# Editing a helical minibinder against a cyanovirin-N domain-containing protein

Target, a cyanovirin-N domain-containing protein from Aquibium (possibly a single domain of it): MRLLLASLGLLLLGVGTSHAASSSFQRSCTDVRMEATSGEVYLFAQCRDRQGRYHPAELPLLGYQNDDGYLVRNGYENSSFQRSCDQYWLDVNNASVTLNGNCRTRNGQYRESRTELQDIHNDDGRLVGN

Starting binder, an 84-residue minibinder: MSEEEREELIRELRNKFKKELMRKLKKAKSEEEIDEIVKEELKKADPEDMEWYVNFAEQLRLSALYNLRWRLEEEREKKGGKKR

Computed backbone of the complex, before any changes:
Amino acid sequence: MRLLLASLGLLLLGVGTSHAASSSFQRSCTDVRMEATSGEVYLFAQCRDRQGRYHPAELPLLGYQNDDGYLVRNGYENSSFQRSCDQYWLDVNNASVTLNGNCRTRNGQYRESRTELQDIHNDDGRLVGN
Amino acid sequence: MSEEEREELIRELRNKFKKELMRKLKKAKSEEEIDEIVKEELKKADPEDMEWYVNFAEQLRLSALYNLRWRLEEEREKKGGKKR
């Protein structure tokens, strides 16, 4: 039964839109990059405050995982995709920031996958969100 | 050429660079090899778009270094069993 998925993923169809919240920090932050260790991933940027001054900002990326070769957002624990994706990078556009990875499947093959970073915003020169 | 055609050419060149760099880095077996691959591939970059190439290559270099350490750790665990 796909009742929840019908609501969300089909959003399926007809239901118009139920979205994960998009990020907006990319519109007022520059020099966006990630740094990864085995236990966590941090997002770094230079973010503009209300007076137009740029500040170094950082935020842990939470919940980004490799699920059978698919990058997904699941929960709010530290990200773990870096342990089983052998190549990964951010694509930054005015509308979105997309995490890309070449990620290991259950049978040991690799596939490219991508997911948007969700709900990250610039609040007066500081990165905030989930 | 039109602006639309120029943008498409830029995307094609970026994608070609991305695929080739990814392919070569997946086979690298040492930090020195990773660095050499990145250096050699950046020689092929479009100088008018160099900022993109350098940024992308640096992101790939860092992930390759992390992955190399992980692969080497897996190999030690296979030889020694999981005794930790």
């Amino acid at each position: 039964m796909r009742l929840l998925l019908a609501s969300l993923g089909l959003l399926l169809l007809g239901v118009g839109t139920s979205h994960a919240a998009s990020s907006s920090f990319q519109r007022s932050c520059t020099d966006v990059r990630m740094e990864a260790t085995s236990g966590e991933v941090y997002l770094f940027a230079q973010c503009r405050d209300r007076q137009g001054r740029y500040h170094p900002a950082e935020l842990p990326l939470l919940g980004y995982q490799n699920d059978d070769g698919y990058l997904v957002r699941n929960g709010y624990e530290n990200s773990s995709f870096q342990r089983s994706c052998d190549q990964y990078w951010l694509d930054v556009n005015n509308a979105s920031v997309t995490l890309n990875g070449n990620c290991r499947t259950r049978n040991g093959q690799y596939r490219e996958s991508r997911t948007e970073l969700q709900d990250i915003h610039n609040d007066d020169g500081r990165l905030v969100g989930n | 050429m039109s602006e639309e055609e120029r943008e498409e050419l830029i995307r094609e060149l970026r994608n070609k660079f991305k695929k080739e760099l990814m392919r070569k880095l997946k086979k690298a077996k040492s930090e020195e090899e990773i660095d050499e691959i990145v250096k050699e591939e950046l020689k092929k970059a479009d100088p008018e778009d160099m900022e993109w190439y350098v940024n992308f290559a640096e992101q790939l270099r860092l992930s390759a270094l992390y992955n190399l350490r992980w692969r080497l750790e897996e190999e030690r665990e296979k030889k020694g069993g999981k005794k930790r």

The site centres on a target strand running from Asp86 to Leu90, which includes Gln87, Tyr88 and Trp89. Nearby lie Thr37, Ser38, Glu112 and a short helical stretch containing Gln82 and Arg83. The binder meets this surface with helices 1 and 3.

Nothing here has been assayed: all structures and effects on binding are model predictions. Each design is built from and compared with the working design, the best one so far, which is initially the starting binder. Edits always refer to binder residues.

## Leu60Gly

Leu60, on helix 3, rests against the target's Trp89. Leu60Gly is expected to lower affinity for the target sharply. The model finds no reliable binding arrangement, and the edit is dropped. Glycine removes the hydrophobic side chain and also favors helices poorly, so both the contact and the helix supporting it may suffer.

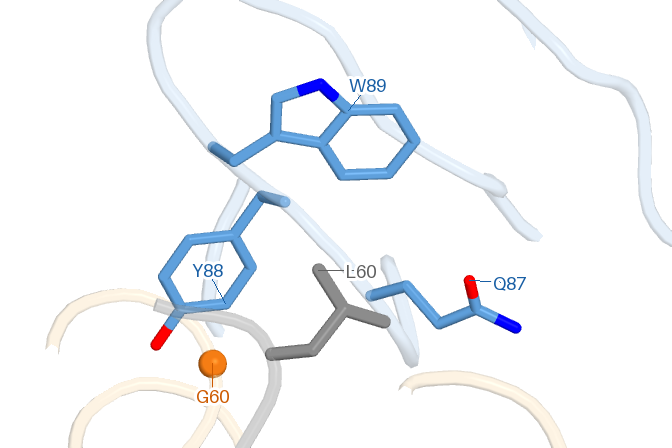
Leu60Gly beside target Gln87, Tyr88 and Trp89, with the old side chain in gray, the new in orange and target residues in blue. Each close-up shows one of several predicted models, with close polar atoms joined by dashes; the discussion ignores those that don't recur across predictions.

## Lys18Arg

Lys18, on helix 1, lies against the target's Trp89 and forms a salt bridge with its Glu112. Due to Lys18Arg, the predicted interaction is undermined. The binder docks differently, with Arg18 forming a salt bridge to target Glu77 and a hydrogen bond to Asn78. The charge is conserved, but the broader guanidinium group may fit the original site less well. Lysine stays.

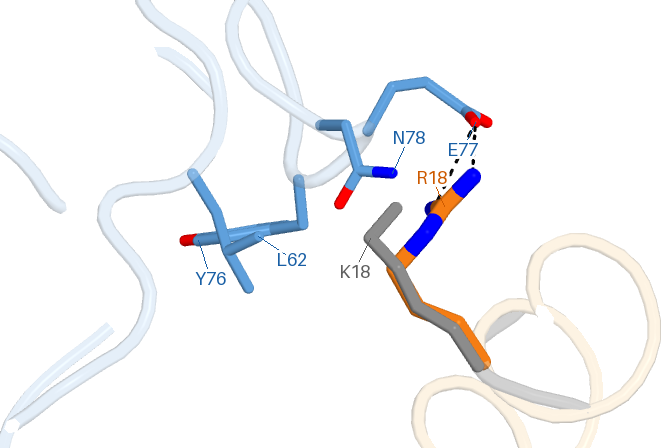
Lys18Arg with target Leu62, Tyr76, Glu77 and Asn78, the old binder superposed on the new pose.

## Glu12Lys and Met22Phe

Both positions are on helix 1. Glu12 makes no lasting target contact, whereas Met22 touches target Gln87, Trp89 and Glu112 and has a backbone hydrogen bond with Gln87. According to the structural model, the pair greatly decreases binding. No dependable pose emerges, and the pair is discarded. A rigid ring replacing a flexible interface residue is the likelier cause, though this design cannot separate the edits.

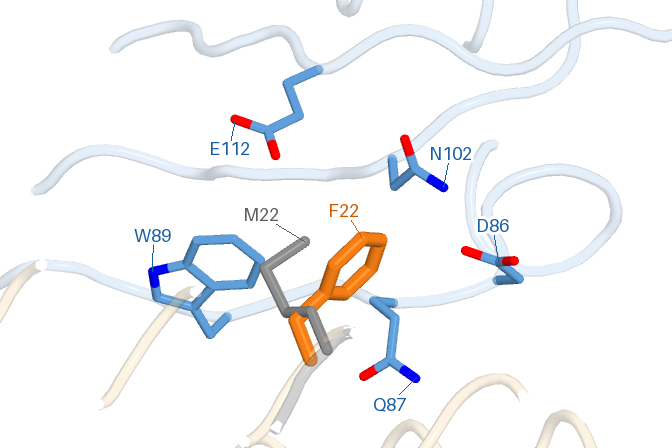
Met22Phe among target Asp86, Gln87, Trp89, Asn102 and Glu112.

## Asn67Asp

Asn67, on helix 3, sits against the target's Asp86. The Asn67Asp variant is thought to leave the binder far less able to bind. The model cannot place it with confidence, and the edit is rejected. Size hardly changes, so repulsion between the new carboxylate and Asp86 is a plausible explanation.

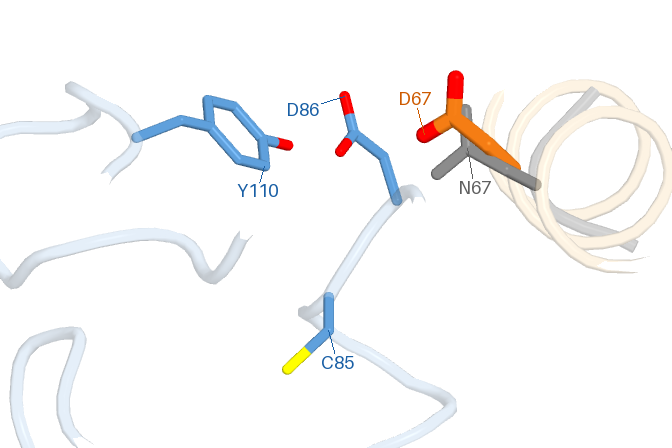
Asn67Asp overlaid near target Cys85, Asp86 and Tyr110.

## Phe56Tyr

Phe56, on helix 3, contacts the target's Trp89. Phe56Tyr is expected to weaken affinity substantially. The binder's placement becomes uncertain, and phenylalanine is retained. The only addition is a hydroxyl group, which may be hard to accommodate in hydrophobic surroundings without a hydrogen-bonding partner.

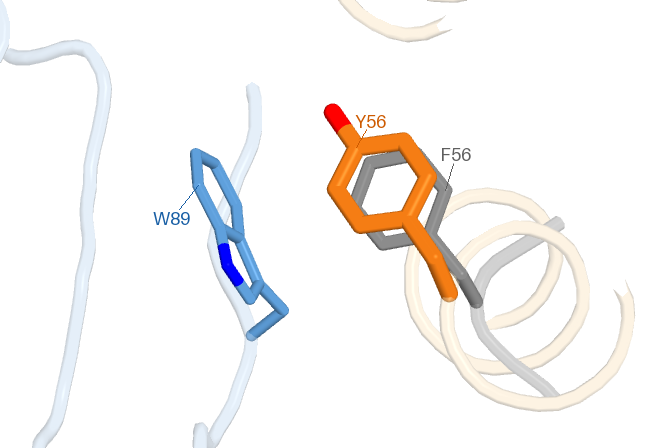
Phe56Tyr next to target Trp89.

## Asn15Met and Lys18Val

Asn15, on helix 1, has no persistent target contact, while Lys18 reaches target Trp89 and Glu112. Due to these edits, the modelled interaction is severely undermined. No convincing complex forms, and neither edit is kept. Valine lacks both the reach and the charge of lysine, which could account for the loss, but Asn15Met may also contribute.

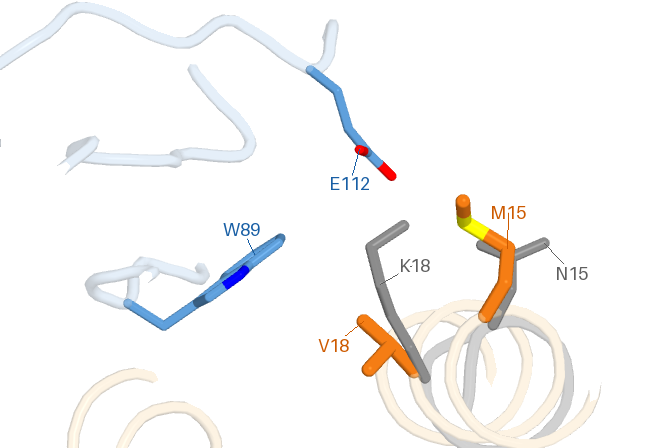
Asn15Met and Lys18Val overlaid near target Trp89 and Glu112.

## Ser63Arg

Ser63, on helix 3, lies against the target's Tyr88. According to the structural model, Ser63Arg markedly decreases binding. The variant has no well-defined pose and is set aside. Serine's small size probably lets the helix approach the target strand closely, leaving too little room for arginine.

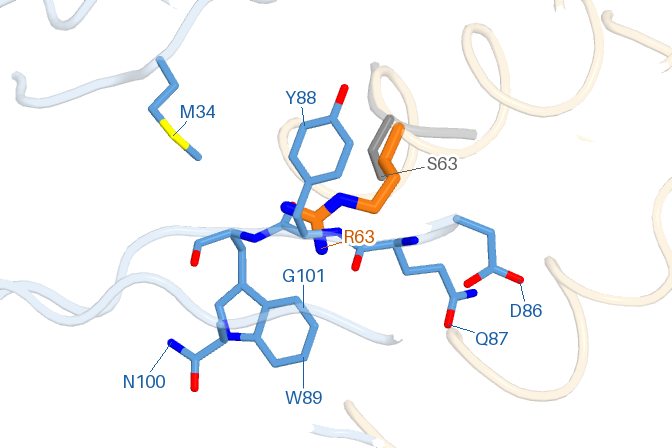
Ser63Arg overlaid among target Met34, Asp86, Gln87, Tyr88 and Trp89.

## Glu58Asn and Asn67Val

On helix 3, Glu58 has no regular target partner and Asn67 touches target Asp86. The double variant is thought to leave the binder about as able to bind as before. Asn58 stays clear of the target, and Val67 keeps the Asp86 contact. Position 67 evidently tolerates an uncharged substitute, consistent with charge being the problem for aspartate. With no clear gain, the working design is unchanged.

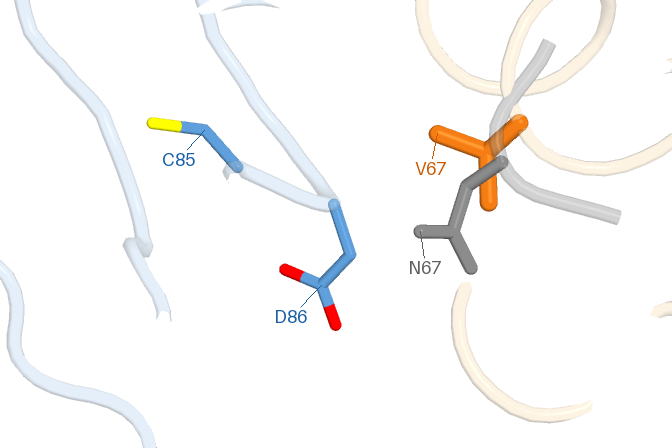
Asn67Val beside target Cys85 and Asp86.

## Glu12Lys and Tyr66Asn

Glu12 lies away from the interface, and Tyr66, on helix 3, rests on target Thr37, Ser38 and Gln82. Together the edits are expected to raise affinity for the target. Lys12 still makes no lasting contact, while Asn66 trades the ring's packing for a hydrogen bond to target Tyr88. The binder's Ser63 gains contact with Gln87, and its Trp70 with Thr37.

The smaller residue may let helix 3 settle differently, although the charge reversal at position 12 could also help. Both edits enter the working design.

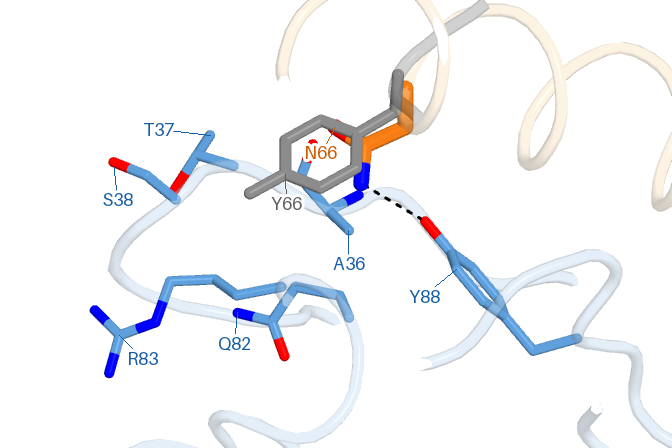
Tyr66Asn with target Ala36, Thr37, Ser38, Gln82, Arg83 and Tyr88.

## Met22Phe

Met22 now contacts target Gln87 and Trp89 and retains its backbone hydrogen bond with Gln87. Due to Met22Phe alone, the predicted interaction is badly undermined. Phe22 preserves the hydrogen bond and the packing on Gln87 but loses Trp89. A flexible methionine apparently reaches the indole where a rigid ring cannot, which also suggests why the earlier pair containing this edit fares poorly. Methionine stays.

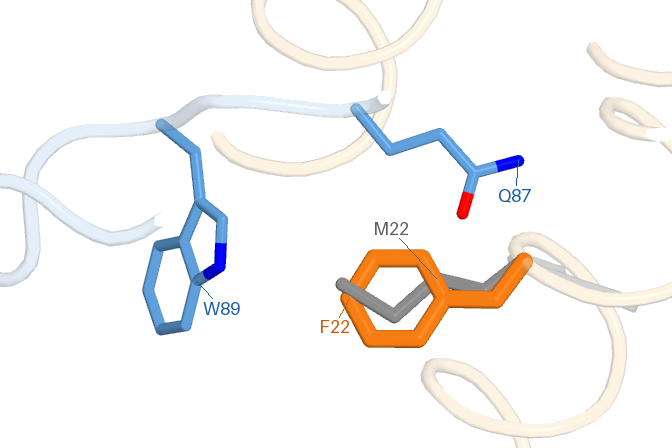
Met22Phe beside target Gln87 and Trp89.

## Trp70Leu

Trp70, on helix 3, spreads across target Thr37, Ser38, Gln82 and Arg83 in the working design. According to the structural model, Trp70Leu increases binding. Leu70 touches only Arg83, so the contacts do not explain the gain. The bulky indole may be an awkward fit at this polar edge, or leucine may better stabilize the helix. The edit is carried forward.

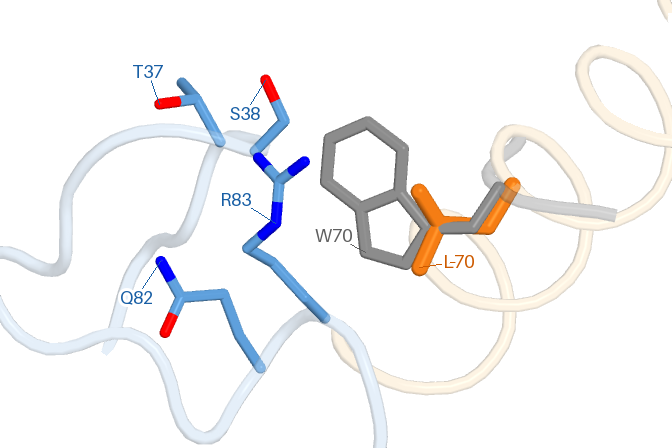
Trp70Leu with target Thr37, Ser38, Gln82 and Arg83.

## Glu58Gln and Leu60Ile

Glu58 now grazes target Arg33, and Leu60 lies against target Gln87 and Trp89. This variant is thought to leave the binder less able to bind. Gln58 has no lasting contact, while Ile60 keeps leucine's partners. Isoleucine branches closer to the backbone and may fit or support the helix less well, and a weak attraction to Arg33 may also be lost. The causes cannot be separated, and both edits are dropped.

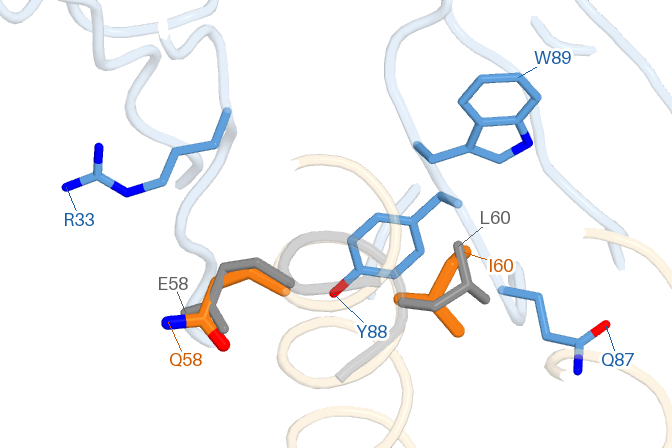
Leu60Ile and Glu58Gln near target Arg33, Gln87, Tyr88 and Trp89.

## Lys18Val

In the current working design, Lys18 touches target Trp89 without the earlier salt bridge. Lys18Val is expected to lower affinity steeply. The model again finds no trustworthy pose, this time without an edit at position 15, and valine is rejected. Lysine thus seems to offer more than an ion pair, perhaps through its long chain lying along the indole.

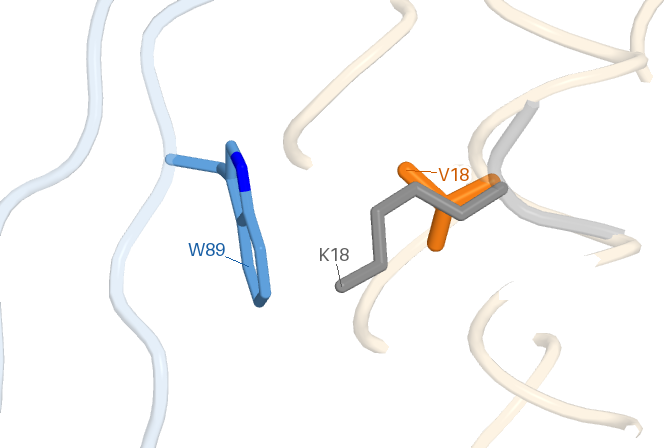
Lys18Val overlaid next to target Trp89.

## Lys18Met

This design replaces the same lysine on target Trp89 with an uncharged side chain of similar length. Due to Lys18Met, the computed interaction is strongly undermined. Met18 contacts target Gln87 instead of Trp89, and the binder's Ser63 loses its own contact with Gln87. Length alone appears insufficient. Taken with the arginine and valine results, this suggests that both lysine's slender shape and its charge matter, and lysine is kept.

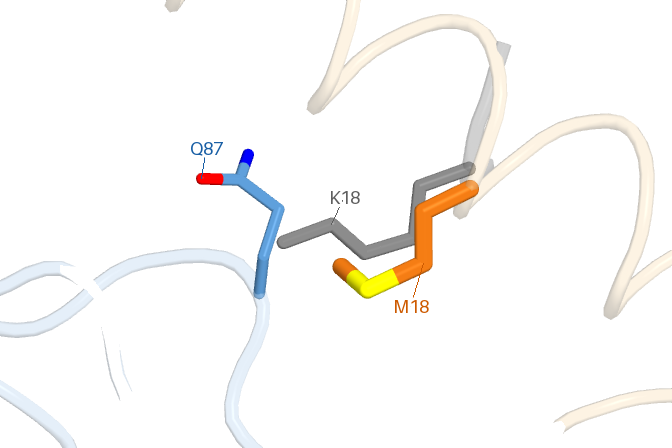
Lys18Met with target Gln87, the old binder superposed on the new pose.

## Phe56Tyr and Leu62Gly

Phe56 rests on target Trp89, and the binder's Leu62, also on helix 3, brushes target Arg33, Met34 and Glu35. According to the structural model, the pair decreases binding. Tyr56 still contacts Trp89, whereas Gly62 has no steady partner. The hydroxyl may again be unfavorable, and glycine may loosen the helix, but their shares are unknown. Neither edit is adopted.

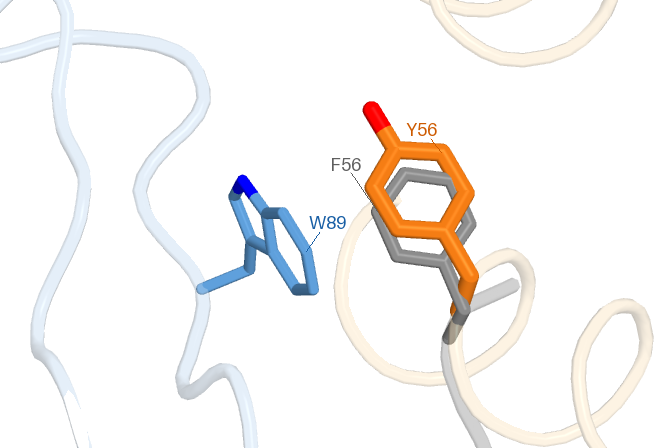
Phe56Tyr alongside target Trp89.

## Leu60Met and Ser63Asn

Leu60 contacts target Gln87 and Trp89, and Ser63 contacts target Gln87 and Tyr88. The double variant is thought to leave the binder much less able to bind. It yields no reliable docking arrangement and is discarded. Asparagine may crowd the strand, as proposed for arginine at position 63, and methionine may not reproduce leucine's fit. Either could be responsible.

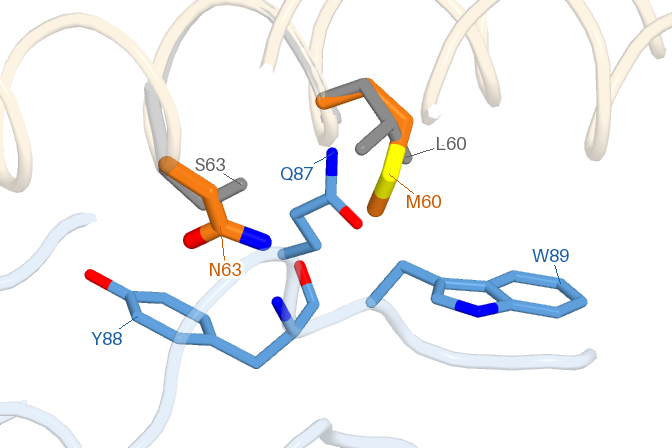
Ser63Asn and Leu60Met overlaid near target Gln87, Tyr88 and Trp89.

## Asn66Phe and Asn67Tyr

Asn66 hydrogen-bonds to target Tyr88 and the backbone of Gln82. Asn67 lies against target Asp86 and hydrogen-bonds to it and to the backbones of Cys85 and Gln87. Replacing both with aromatic residues is expected to raise affinity for the target.

Phe66 covers target Ala36, Thr37, Ser38 and Gln82, much as the original tyrosine does. Tyr67 lies along Ser84, Cys85 and Asp86 and forms hydrogen bonds with Arg104 and Tyr110. The binder's Met22 also gains contact with target Asn102. Broader packing and the reach of the tyrosine hydroxyl probably outweigh the lost asparagine bonds, though neither edit is tested alone. Both are kept.

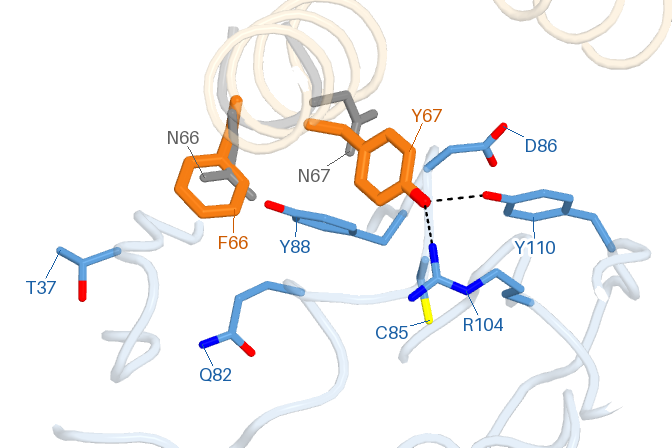
Asn67Tyr and Asn66Phe with target Thr37, Gln82, Cys85, Asp86, Tyr88, Arg104 and Tyr110.

## The resulting design

The best design overall carries Glu12Lys, Tyr66Phe, Asn67Tyr and Trp70Leu relative to the starting binder. It is predicted to bind far better than the start, and its interface is modelled with confidence.

Final sequence: MSEEEREELIRKLRNKFKKELMRKLKKAKSEEEIDEIVKEELKKADPEDMEWYVNFAEQLRLSALFYLRLRLEEEREKKGGKKR

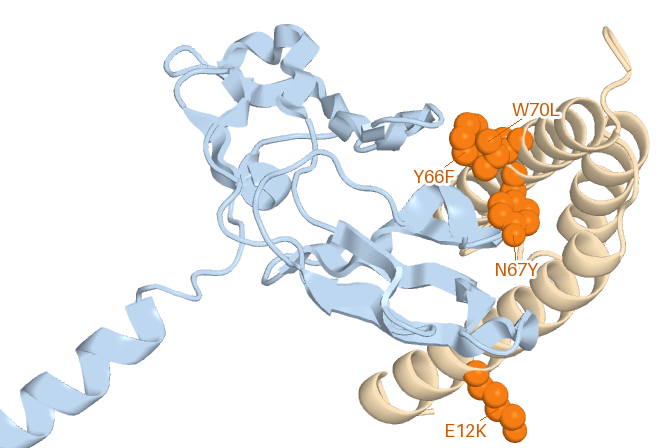
The final complex, with the target in pale blue, the binder in pale orange and side chains that differ from the start as orange spheres.

## What the target wants from a binder

The predictions favor a closely fitted cluster around the target's Trp89, supplied by the binder's Lys18, Met22, Phe56, Gln59 and Leu60. The preferred side chains are lysine at 18, flexible methionine at 22, a ring without a hydroxyl at 56 and leucine at 60. Every design that alters one of these fares worse, even when the substitution looks conservative. Position 63 appears to need a small residue, with serine close enough to hydrogen-bond to the backbone of target Tyr88. Gln59 bonds to the backbone of target Leu90, and Lys26 forms a salt bridge with target Asp86, but neither is tested by an edit.

There is more latitude farther along helix 3. The model favors phenylalanine at 66 over the target's Ala36 to Ser38 stretch, paired with tyrosine at 67 reaching Arg104 and Tyr110. It also prefers leucine to tryptophan at 70, beside Arg83, so a wider contact surface is not always an advantage. Lys12 is retained without evidence of a separate benefit.

The predictions argue against a negative charge facing Asp86, added bulk at position 63, glycine in the contacting stretch of helix 3, and changes to the side chains that surround Trp89.